# Fitting a nanobody to a bacterial MPN domain

A glutamate on a helix of the target, a bacterial MPN domain-containing protein, sits where all three binding loops of the starting nanobody meet.

Target sequence: MNNLYKKYLIRLRVVRESKSKIGQTNSPEAVVECVKKEMRNLDREYLVVVHLDNKNNVIGIEEVAKGTLNAAPICSREVFKSAVLCNAQSIILFHNHPSGDAQPSNDDVRSTKILKQAGEIMGIELMDHIIVGSDGMYLSLKGKGLI

Starting nanobody: QVQLQESGGGLVQAGGSLRLSCAASGNTLRNMVVGWYRQAPGKERELVASIGSSGKTNYADSVKGRFTISRDNAKNTVYLQMNSLKPEDTAVYYCAAVLFWQLGSYYNDPSYWDYWGQGTQVTVSS

Modelled complex:
């Protein structure tokens, strides 16, 4: 039975099952708009990470956490483990507020700064953290100068 | 990291045409949104045109029908073709780039752009 080496083989799979009709399906612009649309109006908090290579192609999208994110701190290990495995050069972080308010909590800002520092150490840049609210509301922490 | 360099500015008579180029080095513009800003003396920078990674374009009302933004990813260059130039088009023109729109494709706040060129002067004489 040749399952021994399969037990040690760790793979990331990008689960993107449709092509975008707006052109480049792996571009950050297209993927960010898609993720924002999919995360609006959800009934619970989700944490999603988009992985980019050194040419800024999107190479992965991962749901890192689902449910009550404020009950547990965001763990740098969980955010970055797939990025390391897929050889990402950078990541974009998303989470939603089911309340619809896209304003970051103090914990959101603090956790994002820690993730940014962890990324600097690992050589995987955190490009932005986008909070998605309801009805088209969203906030970029980088765009607001919070990170 | 990308470095941007504008070229193609100069002096032109009203009614004339110029083509500005924004050449990138250090990384490809293929996956980036690129915009052209201008700043006239005593005025704030304003977004003139932008082009997304898909090729979707947006224009300020003051230049619609006269200016065309285009991209050539093989040359890693974005162009601004400026026709029917008016004295009011006189400004320093800047190229800027970002990975994606943070507040939508029509926001023109300069603080959302990550990379900037040094600018090229366009002067339209009457």
């Amino acid at each position: 039975m040749n399952n021994l080496y399969k037990k040690y083989l760790i793979r990331l799979r990008v689960v993107r099952e449709s092509k975008s009709k707006i052109g480049q399906t792996n571009s950050p612009e297209a993927v960010v708009e898609c993720v924002k649309k999919e995360m609006r109006n959800l009934d619970r908090e989700y944490l999603v990470v988009v992985h980019l290579d050194n040419k800024n192609n999107v190479i992965g999208i991962e749901e890192v956490a689902k449910g009550t994110l404020n009950a547990a701190p965001i763990c740098s290990r969980e955010v970055f483990k797939s990025a390391v495995l897929c050889n990402a050069q950078s990541i974009i972080l998303f989470h939603n507020h089911p309340s619809g308010d896209a304003q970051p909590s103090n914990d959101d800002v603090r956790s994002t700064k820690i993730l940014k520092q962890a990324g600097e150490i690992m050589g995987i840049e955190l490009m932005d953290h986008i909070i998605v609210g309801s009805d088209g509301m969203y906030l970029s922490l980088k765009g607001k100068g919070l990170i | 990291q990308v470095q941007l360099q504008e070229s193609g500015g100069g002096l032109v008579q009203a009614g004339g045409s110029l083509r500005l180029s924004c050449a990138a080095s250090g990384n490809t513009l293929r996956n980036m949104v690129v915009g052209w800003y201008r700043q006239a003396p005593g005025k704030e920078r304003e977004l003139v045109a932008s082009i997304g990674s898909s090729g979707k374009t947006n224009y300020a009302d003051s230049v619609k029908g006269r200016f065309t933004i285009s991209r050539d990813n093989a040359k890693n260059t974005v162009y601004l073709q400026m026709n029917s130039l008016k004295p009011e088009d006189t400004a320093v023109y800047y190229c800027a780039a970002v990975l994606f729109w943070q507040l939508g494709s029509y926001y023109n706040d300069p603080s959302y752009w990550d990379y900037w060129g040094q600018g090229t002067q366009v002067t339209v004489s009457s």

All structures and binding changes here are computed, and none is confirmed by measurement. Numbering is sequential along each chain, with no antibody scheme. Substitutions are always in the binder, and the residues they contact belong to the target.

That glutamate is target Glu29, held by hydrogen bonds from the binder's CDR2. CDR1 lies along the target loop from Asn54 to Asn57, while CDR3 covers a hydrophobic patch and extends to target Lys142. Each variant is built on and compared with the best design so far, initially the starting nanobody.

## Thr28 to Ser and Gly52 to Tyr

Is the variant with Thr28 to Ser and Gly52 to Tyr predicted to be the better binder?

Prediction: No, far worse. Thr28 in CDR1 rests against target Lys55, and Gly52 in CDR2 grazes Glu29. The variant cannot be placed reliably on the target. Either the lost methyl group or the added ring could be responsible.

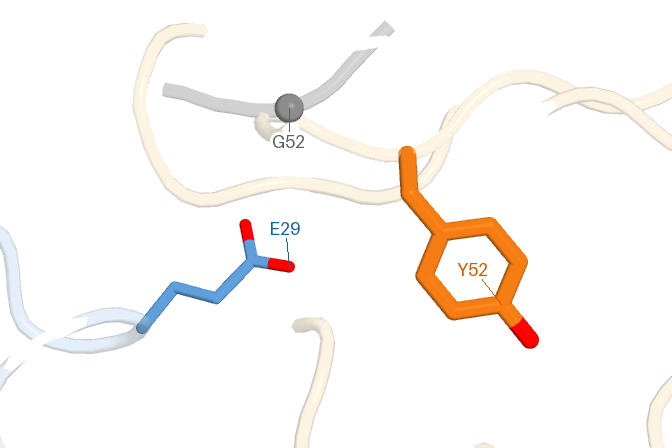
Gly52 to Tyr beside target Glu29, with the old side chain gray, the new one orange and the target residue blue. Each close-up shows one of several predicted models, with close polar atoms joined by dashes; the discussion ignores those that don't recur across predictions.

## Ser54 to Phe

Is the nanobody expected to bind better with Ser54 to Phe?

Prediction: No, much worse. Ser54 in CDR2 only brushes target Glu29, yet with Phe no convincing complex forms. A large nonpolar ring may be hard to accommodate beside this loop's hydrogen bonds.

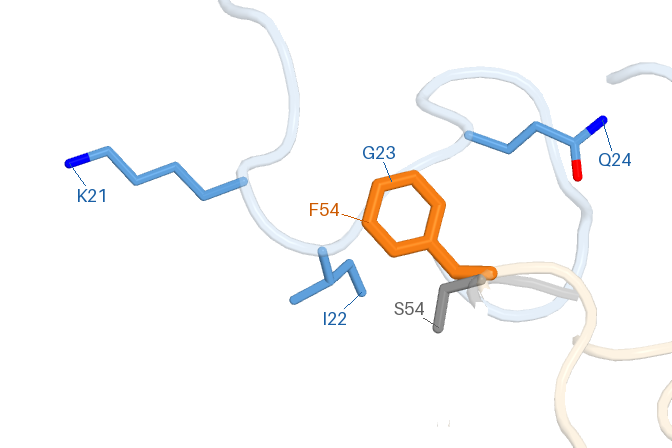
Ser54 to Phe, overlaid on the earlier pose near target Lys21, Ile22, Gly23 and Gln24.

## Gly104 to Phe

Is Gly104 to Phe likely to strengthen modelled binding?

Prediction: No, it probably weakens it. Gly104 in CDR3 has no lasting target contact, and the variant's placement is uncertain, so contacts do not explain the loss. The loop may need glycine's flexibility or small size.

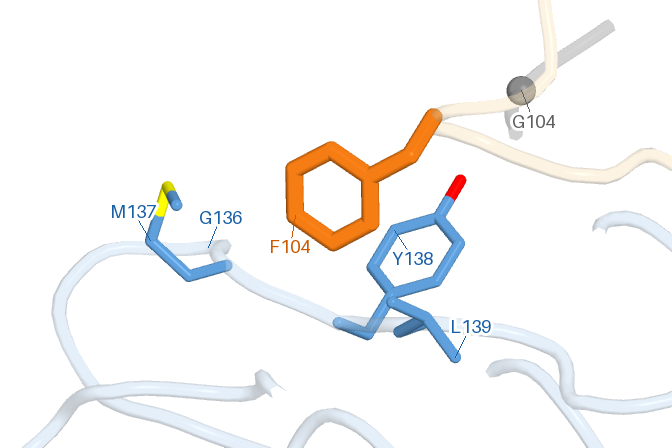
Gly104 to Phe, overlaid on the earlier pose near target Gly136 through Leu139.

## Asn31 to Arg, Ser53 to His, Trp101 to Tyr and Gln102 to His

If only predicted improvements merit the budget, does combining Asn31 to Arg, Ser53 to His, Trp101 to Tyr and Gln102 to His qualify?

Prediction: It doesn't; binding drops sharply. Asn31 in CDR1 hydrogen-bonds to target Asn57 and the backbone of Lys55 and Asn56, while Ser53 bonds to Ser27 and Glu29. In CDR3, Trp101 skims the Glu29 helix and Gln102 meets Ser140. No reliable pose remains. Bulkier residues may disrupt the short polar links, though no substitution is isolated.

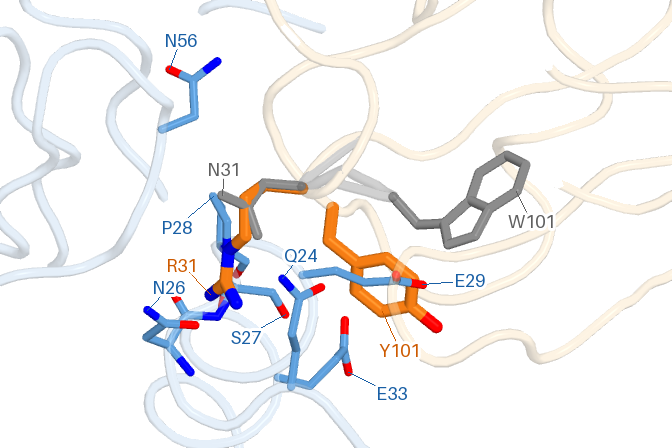
Asn31 to Arg and Trp101 to Tyr, overlaid on the earlier pose near target Ser27, Pro28, Glu29, Glu33 and Asn56.

## Leu99 to Tyr

How does Leu99 to Tyr alter modelled recognition of the target?

Prediction: Recognition worsens. Leu99 in CDR3 nestles among target Pro28, Asn56 and Met127. With Tyr, the nanobody sits differently and the new ring lies against Lys142, suggesting that the original niche suits leucine better than a long aromatic group.

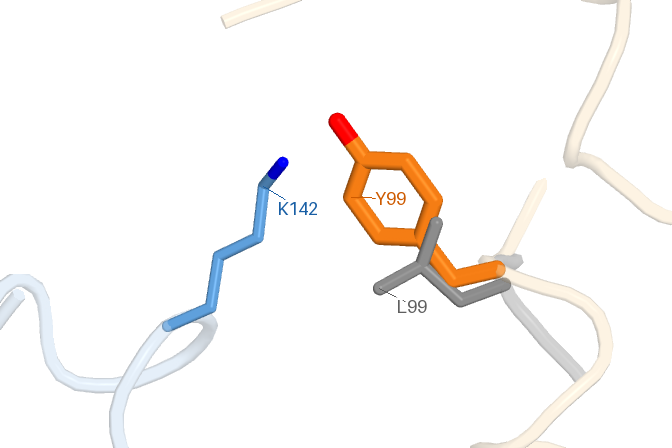
Leu99 to Tyr beside target Lys142, with the old binder overlaid on the new pose.

## Ser53 to Thr and Gln102 to Gly

Is the variant with Ser53 to Thr and Gln102 to Gly predicted to be the better binder?

Prediction: Yes, better. Thr53 keeps the hydrogen bonds to target Ser27 and Glu29 and adds packing against Ser27, plausibly through its extra methyl group. Gly102 gives up the contact with target Ser140, but binder Leu103 now reaches Ser140 and Lys36, and Trp101 settles against Glu29. Either substitution could supply the gain, and both are carried forward.

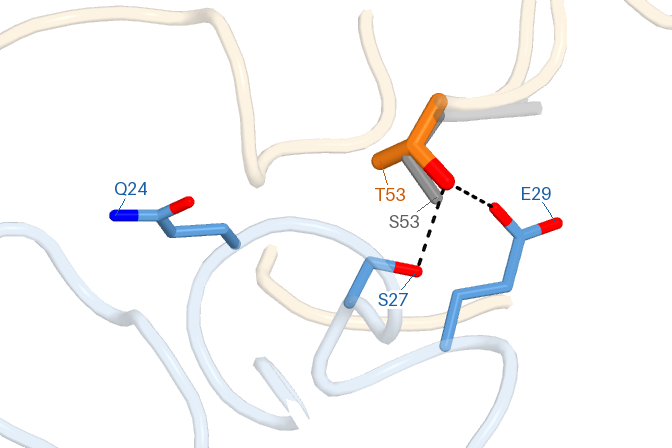
Ser53 to Thr with target Gln24, Ser27 and Glu29.

## Thr28 to His, Thr53 to Ile, Leu103 to His and Tyr112 to Leu

Is binding expected to improve with Thr28 to His, Thr53 to Ile, Leu103 to His and Tyr112 to Leu?

Prediction: No, it is far worse, with no dependable pose. Ile53 lacks the hydroxyl that bonds to target Ser27 and Glu29, a plausible cost. Also at stake are the contacts of Thr28 with Lys55, Leu103 with Lys36, Ile130, Tyr138 and Ser140, and CDR3's Tyr112 with Lys142 and Gly143.

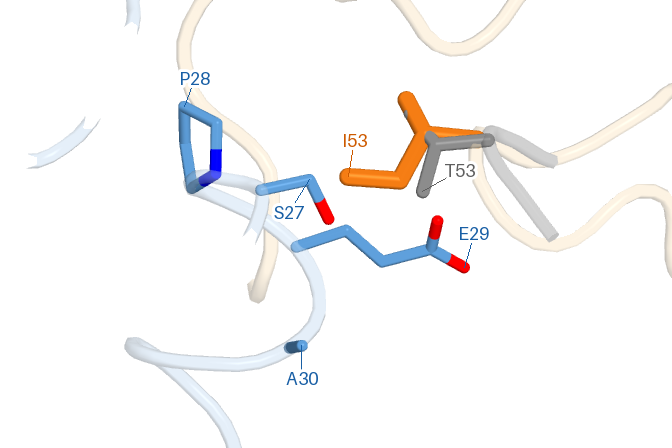
Thr53 to Ile, overlaid on the earlier pose near target Ser27 through Ala30.

## Gly52 to Arg

Is Gly52 to Arg likely to strengthen computed binding?

Prediction: No, it is probably neutral. Arg52 forms a salt bridge with target Glu29, which glycine hardly reaches, and binder Phe100 gains contact with Pro28. However, Trp101 loses its packing against Glu29, Leu103 leaves Lys36, and Tyr112 loses its backbone hydrogen bond to Lys142. Gains and losses appear to cancel, and Gly52 stays.

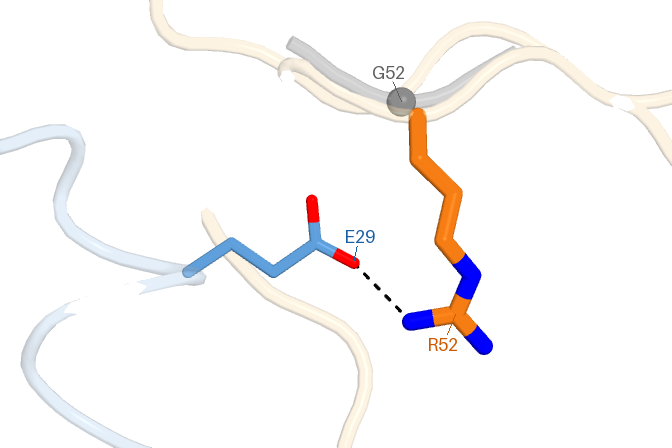
Gly52 to Arg with target Glu29.

## Leu29 to Ile, Phe100 to Tyr, Gly102 to Ala and Leu103 to His

Do Leu29 to Ile, Phe100 to Tyr, Gly102 to Ala and Leu103 to His together qualify as a predicted improvement?

Prediction: They qualify; binding goes up. Like Phe, Tyr100 in CDR3 lies against target Val32, Ile92 and Asp128, but its hydroxyl allows a hydrogen bond to Asp128. His103 trades leucine's contacts around target Tyr138 for Gly143 and Lys144, bonding to the Gly143 backbone. Binder Leu99 also gains a backbone-to-backbone hydrogen bond with Glu29.

Ala102 makes only glancing contacts, and position 29 in CDR1 has no steady partner before or after. The new hydrogen bonds may explain the gain, but credit belongs to the set, and all four substitutions are kept.

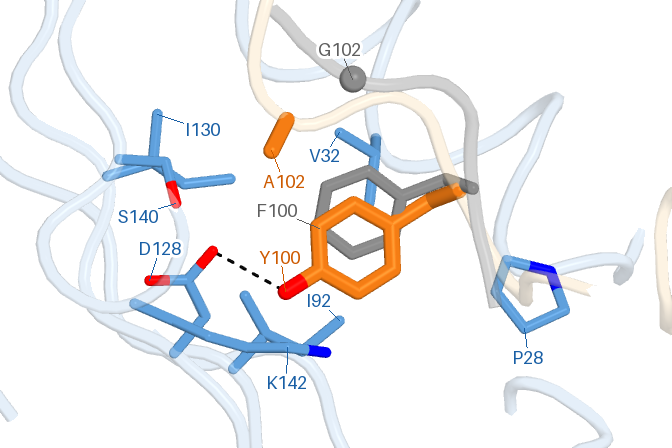
Phe100 to Tyr and Gly102 to Ala with target Pro28, Val32, Ile92, Asp128 and Ser140.

## Thr53 to Ser and His103 to Leu

How do Thr53 to Ser and His103 to Leu alter modelled recognition?

Prediction: Recognition worsens. Ser53 holds target Glu29 but loses Ser27, while Leu103 leaves Gly143 and Lys144 and merely skims Tyr138 and Ser140. Binder Val33 and Leu99 lose their links to Glu29, although Tyr112 regains its bond to Lys142. At least one of Thr53 and His103 therefore seems to matter, and both stay.

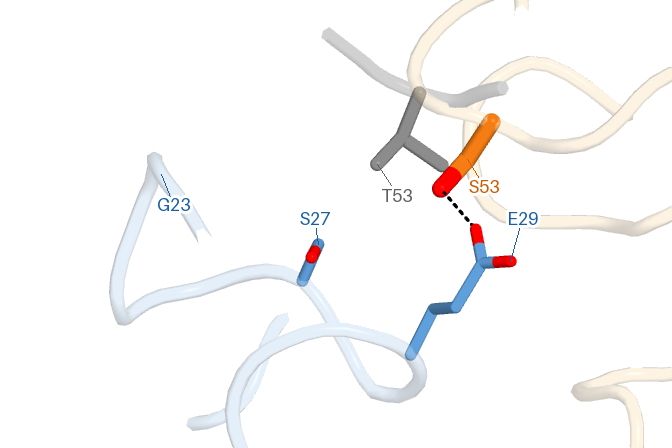
Thr53 to Ser with target Gly23, Ser27 and Glu29.

## Thr53 to Ser, Tyr100 to Phe, His103 to Ser and Tyr106 to Pro

Are Thr53 to Ser, Tyr100 to Phe, His103 to Ser and Tyr106 to Pro predicted to make a better binder?

Prediction: No, a worse one. Ser53 retains the hydrogen bonds here, but Phe100 cannot bond to target Asp128, Ser103 loses Gly143 and Lys144, and Leu99's backbone bond to Glu29 disappears. These losses may add up. Position 106 has no steady contact either way, though proline could reshape CDR3.

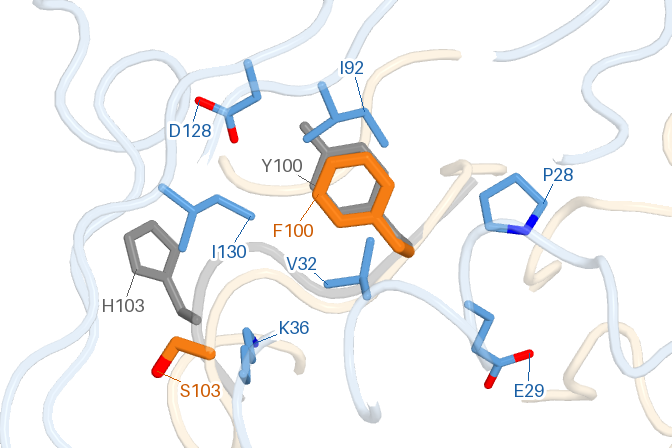
Tyr100 to Phe and His103 to Ser with target Val32, Lys36, Ile92, Asp128 and Ile130.

## Asn27 to Asp, Val33 to Ile, Leu99 to Lys and Ser105 to Val

Is the nanobody expected to bind better with Asn27 to Asp, Val33 to Ile, Leu99 to Lys and Ser105 to Val?

Prediction: No, much worse, and its placement is unresolved. In CDR1, Asn27 bonds to the backbone of target Asn54 and Val33 leans on Glu29; Ser105 in CDR3 scarcely meets Tyr138. Asp27 loses a hydrogen-bond donor, and Lys99 would bring charge into leucine's largely nonpolar niche. Either could contribute.

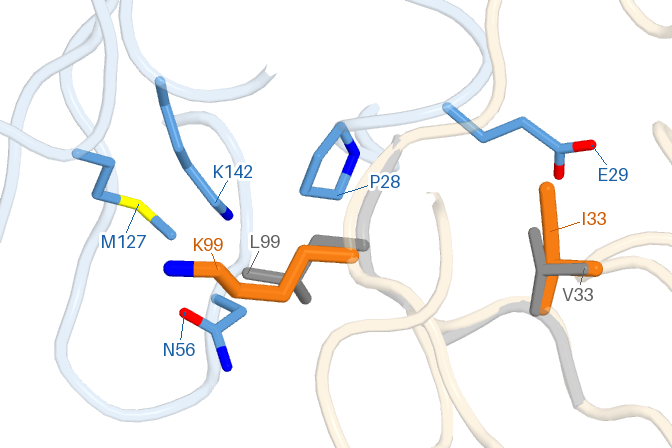
Leu99 to Lys and Val33 to Ile, overlaid on the earlier pose near target Pro28, Glu29, Asn56 and Met127.

## Asn31 to Ser, Val33 to Met, Tyr100 to Ile and Trp101 to Phe

Are Asn31 to Ser, Val33 to Met, Tyr100 to Ile and Trp101 to Phe likely to strengthen modelled binding?

Prediction: No, they probably weaken it greatly. No trustworthy complex emerges, so the causes are uncertain. Ser31 may be too short for asparagine's hydrogen bonds, and Ile100 lacks both the ring and the hydroxyl that meet target Asp128. Val33's packing against Glu29 and Trp101's backbone bond to Lys36 may also suffer.

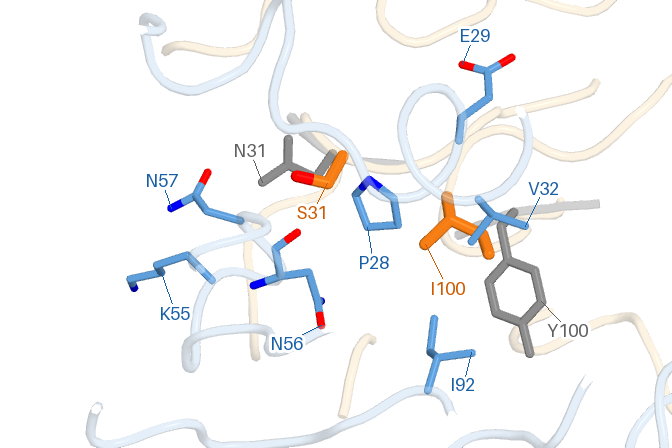
Tyr100 to Ile and Asn31 to Ser, overlaid on the earlier pose near target Val32, Lys55, Asn56, Asn57 and Ile92.

## Met32 to Phe

On a budget reserved for predicted gains, does Met32 to Phe qualify?

Prediction: It qualifies; binding rises. Met32 in CDR1 has no steady target contact, and Phe32 only grazes Asn56, so contacts explain little. The ring may brace the loop beside binder Asn31. Phe32 joins the best design so far.

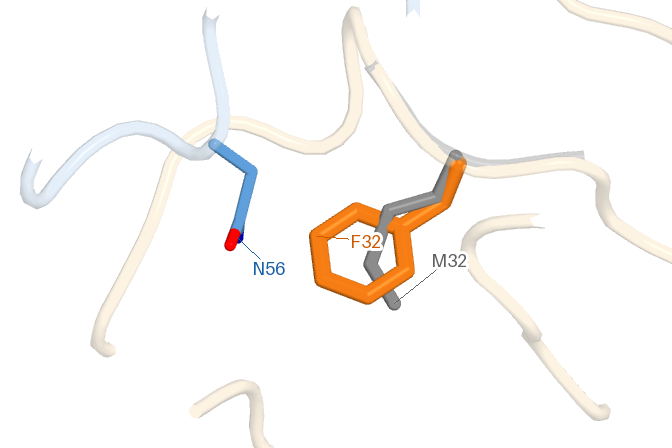
Met32 to Phe with target Asn56.

## Phe32 to Leu, Ser54 to Ile, His103 to Ser and Gly104 to Leu

How do Phe32 to Leu, Ser54 to Ile, His103 to Ser and Gly104 to Leu alter computed recognition?

Prediction: Recognition worsens greatly, leaving no clear binding arrangement. Of the replaced residues, only His103 has substantial contacts, with target Gly143 and Lys144. The variant also removes the helpful Phe32 and adds hydrophobic bulk at 54 and 104, where Phe alone is unfavorable, so several causes are plausible.

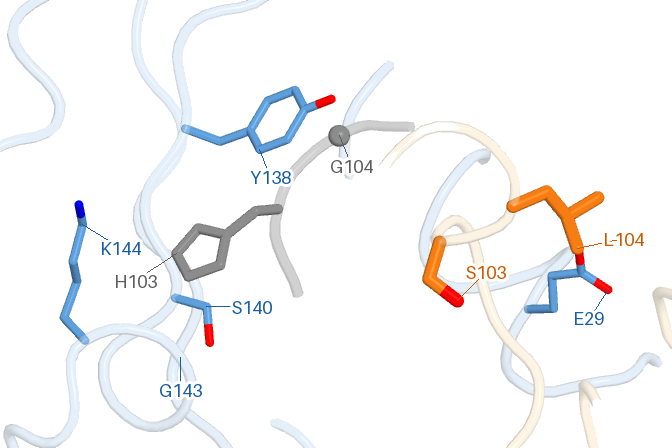
His103 to Ser and Gly104 to Leu, overlaid on the earlier pose near target Tyr138, Ser140, Gly143 and Lys144.

## Arg30 to Leu, Gly52 to Leu, Leu99 to Phe and Asp114 to Ser

Is the variant with Arg30 to Leu, Gly52 to Leu, Leu99 to Phe and Asp114 to Ser predicted to be the better binder?

Prediction: No, far worse, and it cannot be positioned with confidence. It removes the hydrogen bond from CDR1's Arg30 to target Asn57 and the salt bridge from CDR3's Asp114 to Lys142. Phe99 may fit poorly, as Tyr seems to, and Leu52 offers no charge to pair with Glu29. Their separate effects are unknown.

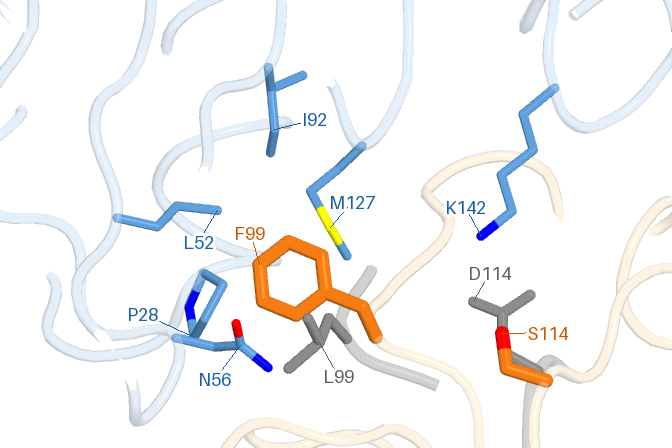
Leu99 to Phe and Asp114 to Ser with target Pro28, Asn56, Met127 and Lys142.

## What does this target want from a binder?

The best design overall carries Leu29 to Ile, Met32 to Phe, Ser53 to Thr, Phe100 to Tyr, Gln102 to Ala and Leu103 to His. It is predicted to bind far better than the start, with a confidently modelled interface.

Final nanobody: QVQLQESGGGLVQAGGSLRLSCAASGNTIRNFVVGWYRQAPGKERELVASIGTSGKTNYADSVKGRFTISRDNAKNTVYLQMNSLKPEDTAVYYCAAVLYWAHGSYYNDPSYWDYWGQGTQVTVSS

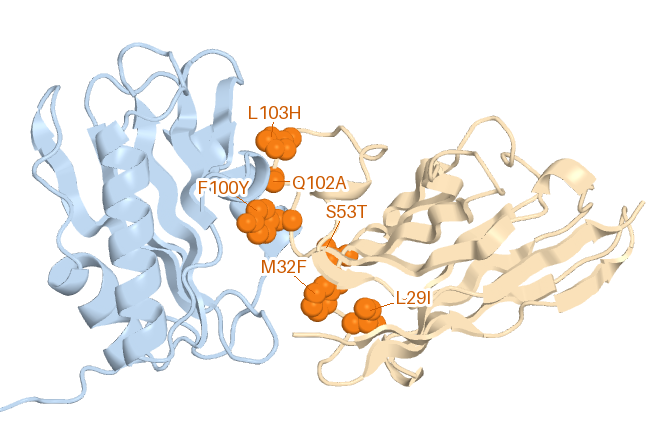
The final complex, with the target pale blue, the binder pale orange and side chains that differ from the start as orange spheres.

At the centre, the predictions favor an aliphatic Leu99 against target Pro28, Asn56 and Met127. Beside it they favor Tyr100, whose ring covers target Pro28, Val32, Ile92 and Ile130 while its hydroxyl reaches Asp128. A small hydroxyl-bearing Thr53 suits target Ser27 and Glu29, and His103 suits Gly143 and Lys144. Support for Tyr100, Thr53 and His103 comes from combined substitutions, whereas the aromatic Phe32 helps as a single substitution despite little contact.

The favored design also keeps its polar edges: binder Asn27, Arg30 and Asn31 bond to the target's Asn54 to Asn57 loop, and the acidic Asp114 pairs with target Lys142.

The predictions argue against bulky hydrophobic residues at binder positions 54 and 104, and against Tyr at 99. With less certainty, they disfavor Phe or Lys at 99 and the loss of the hydroxyl at 53. An added salt bridge to target Glu29 brings no predicted gain in the variant where it comes with the loss of other contacts.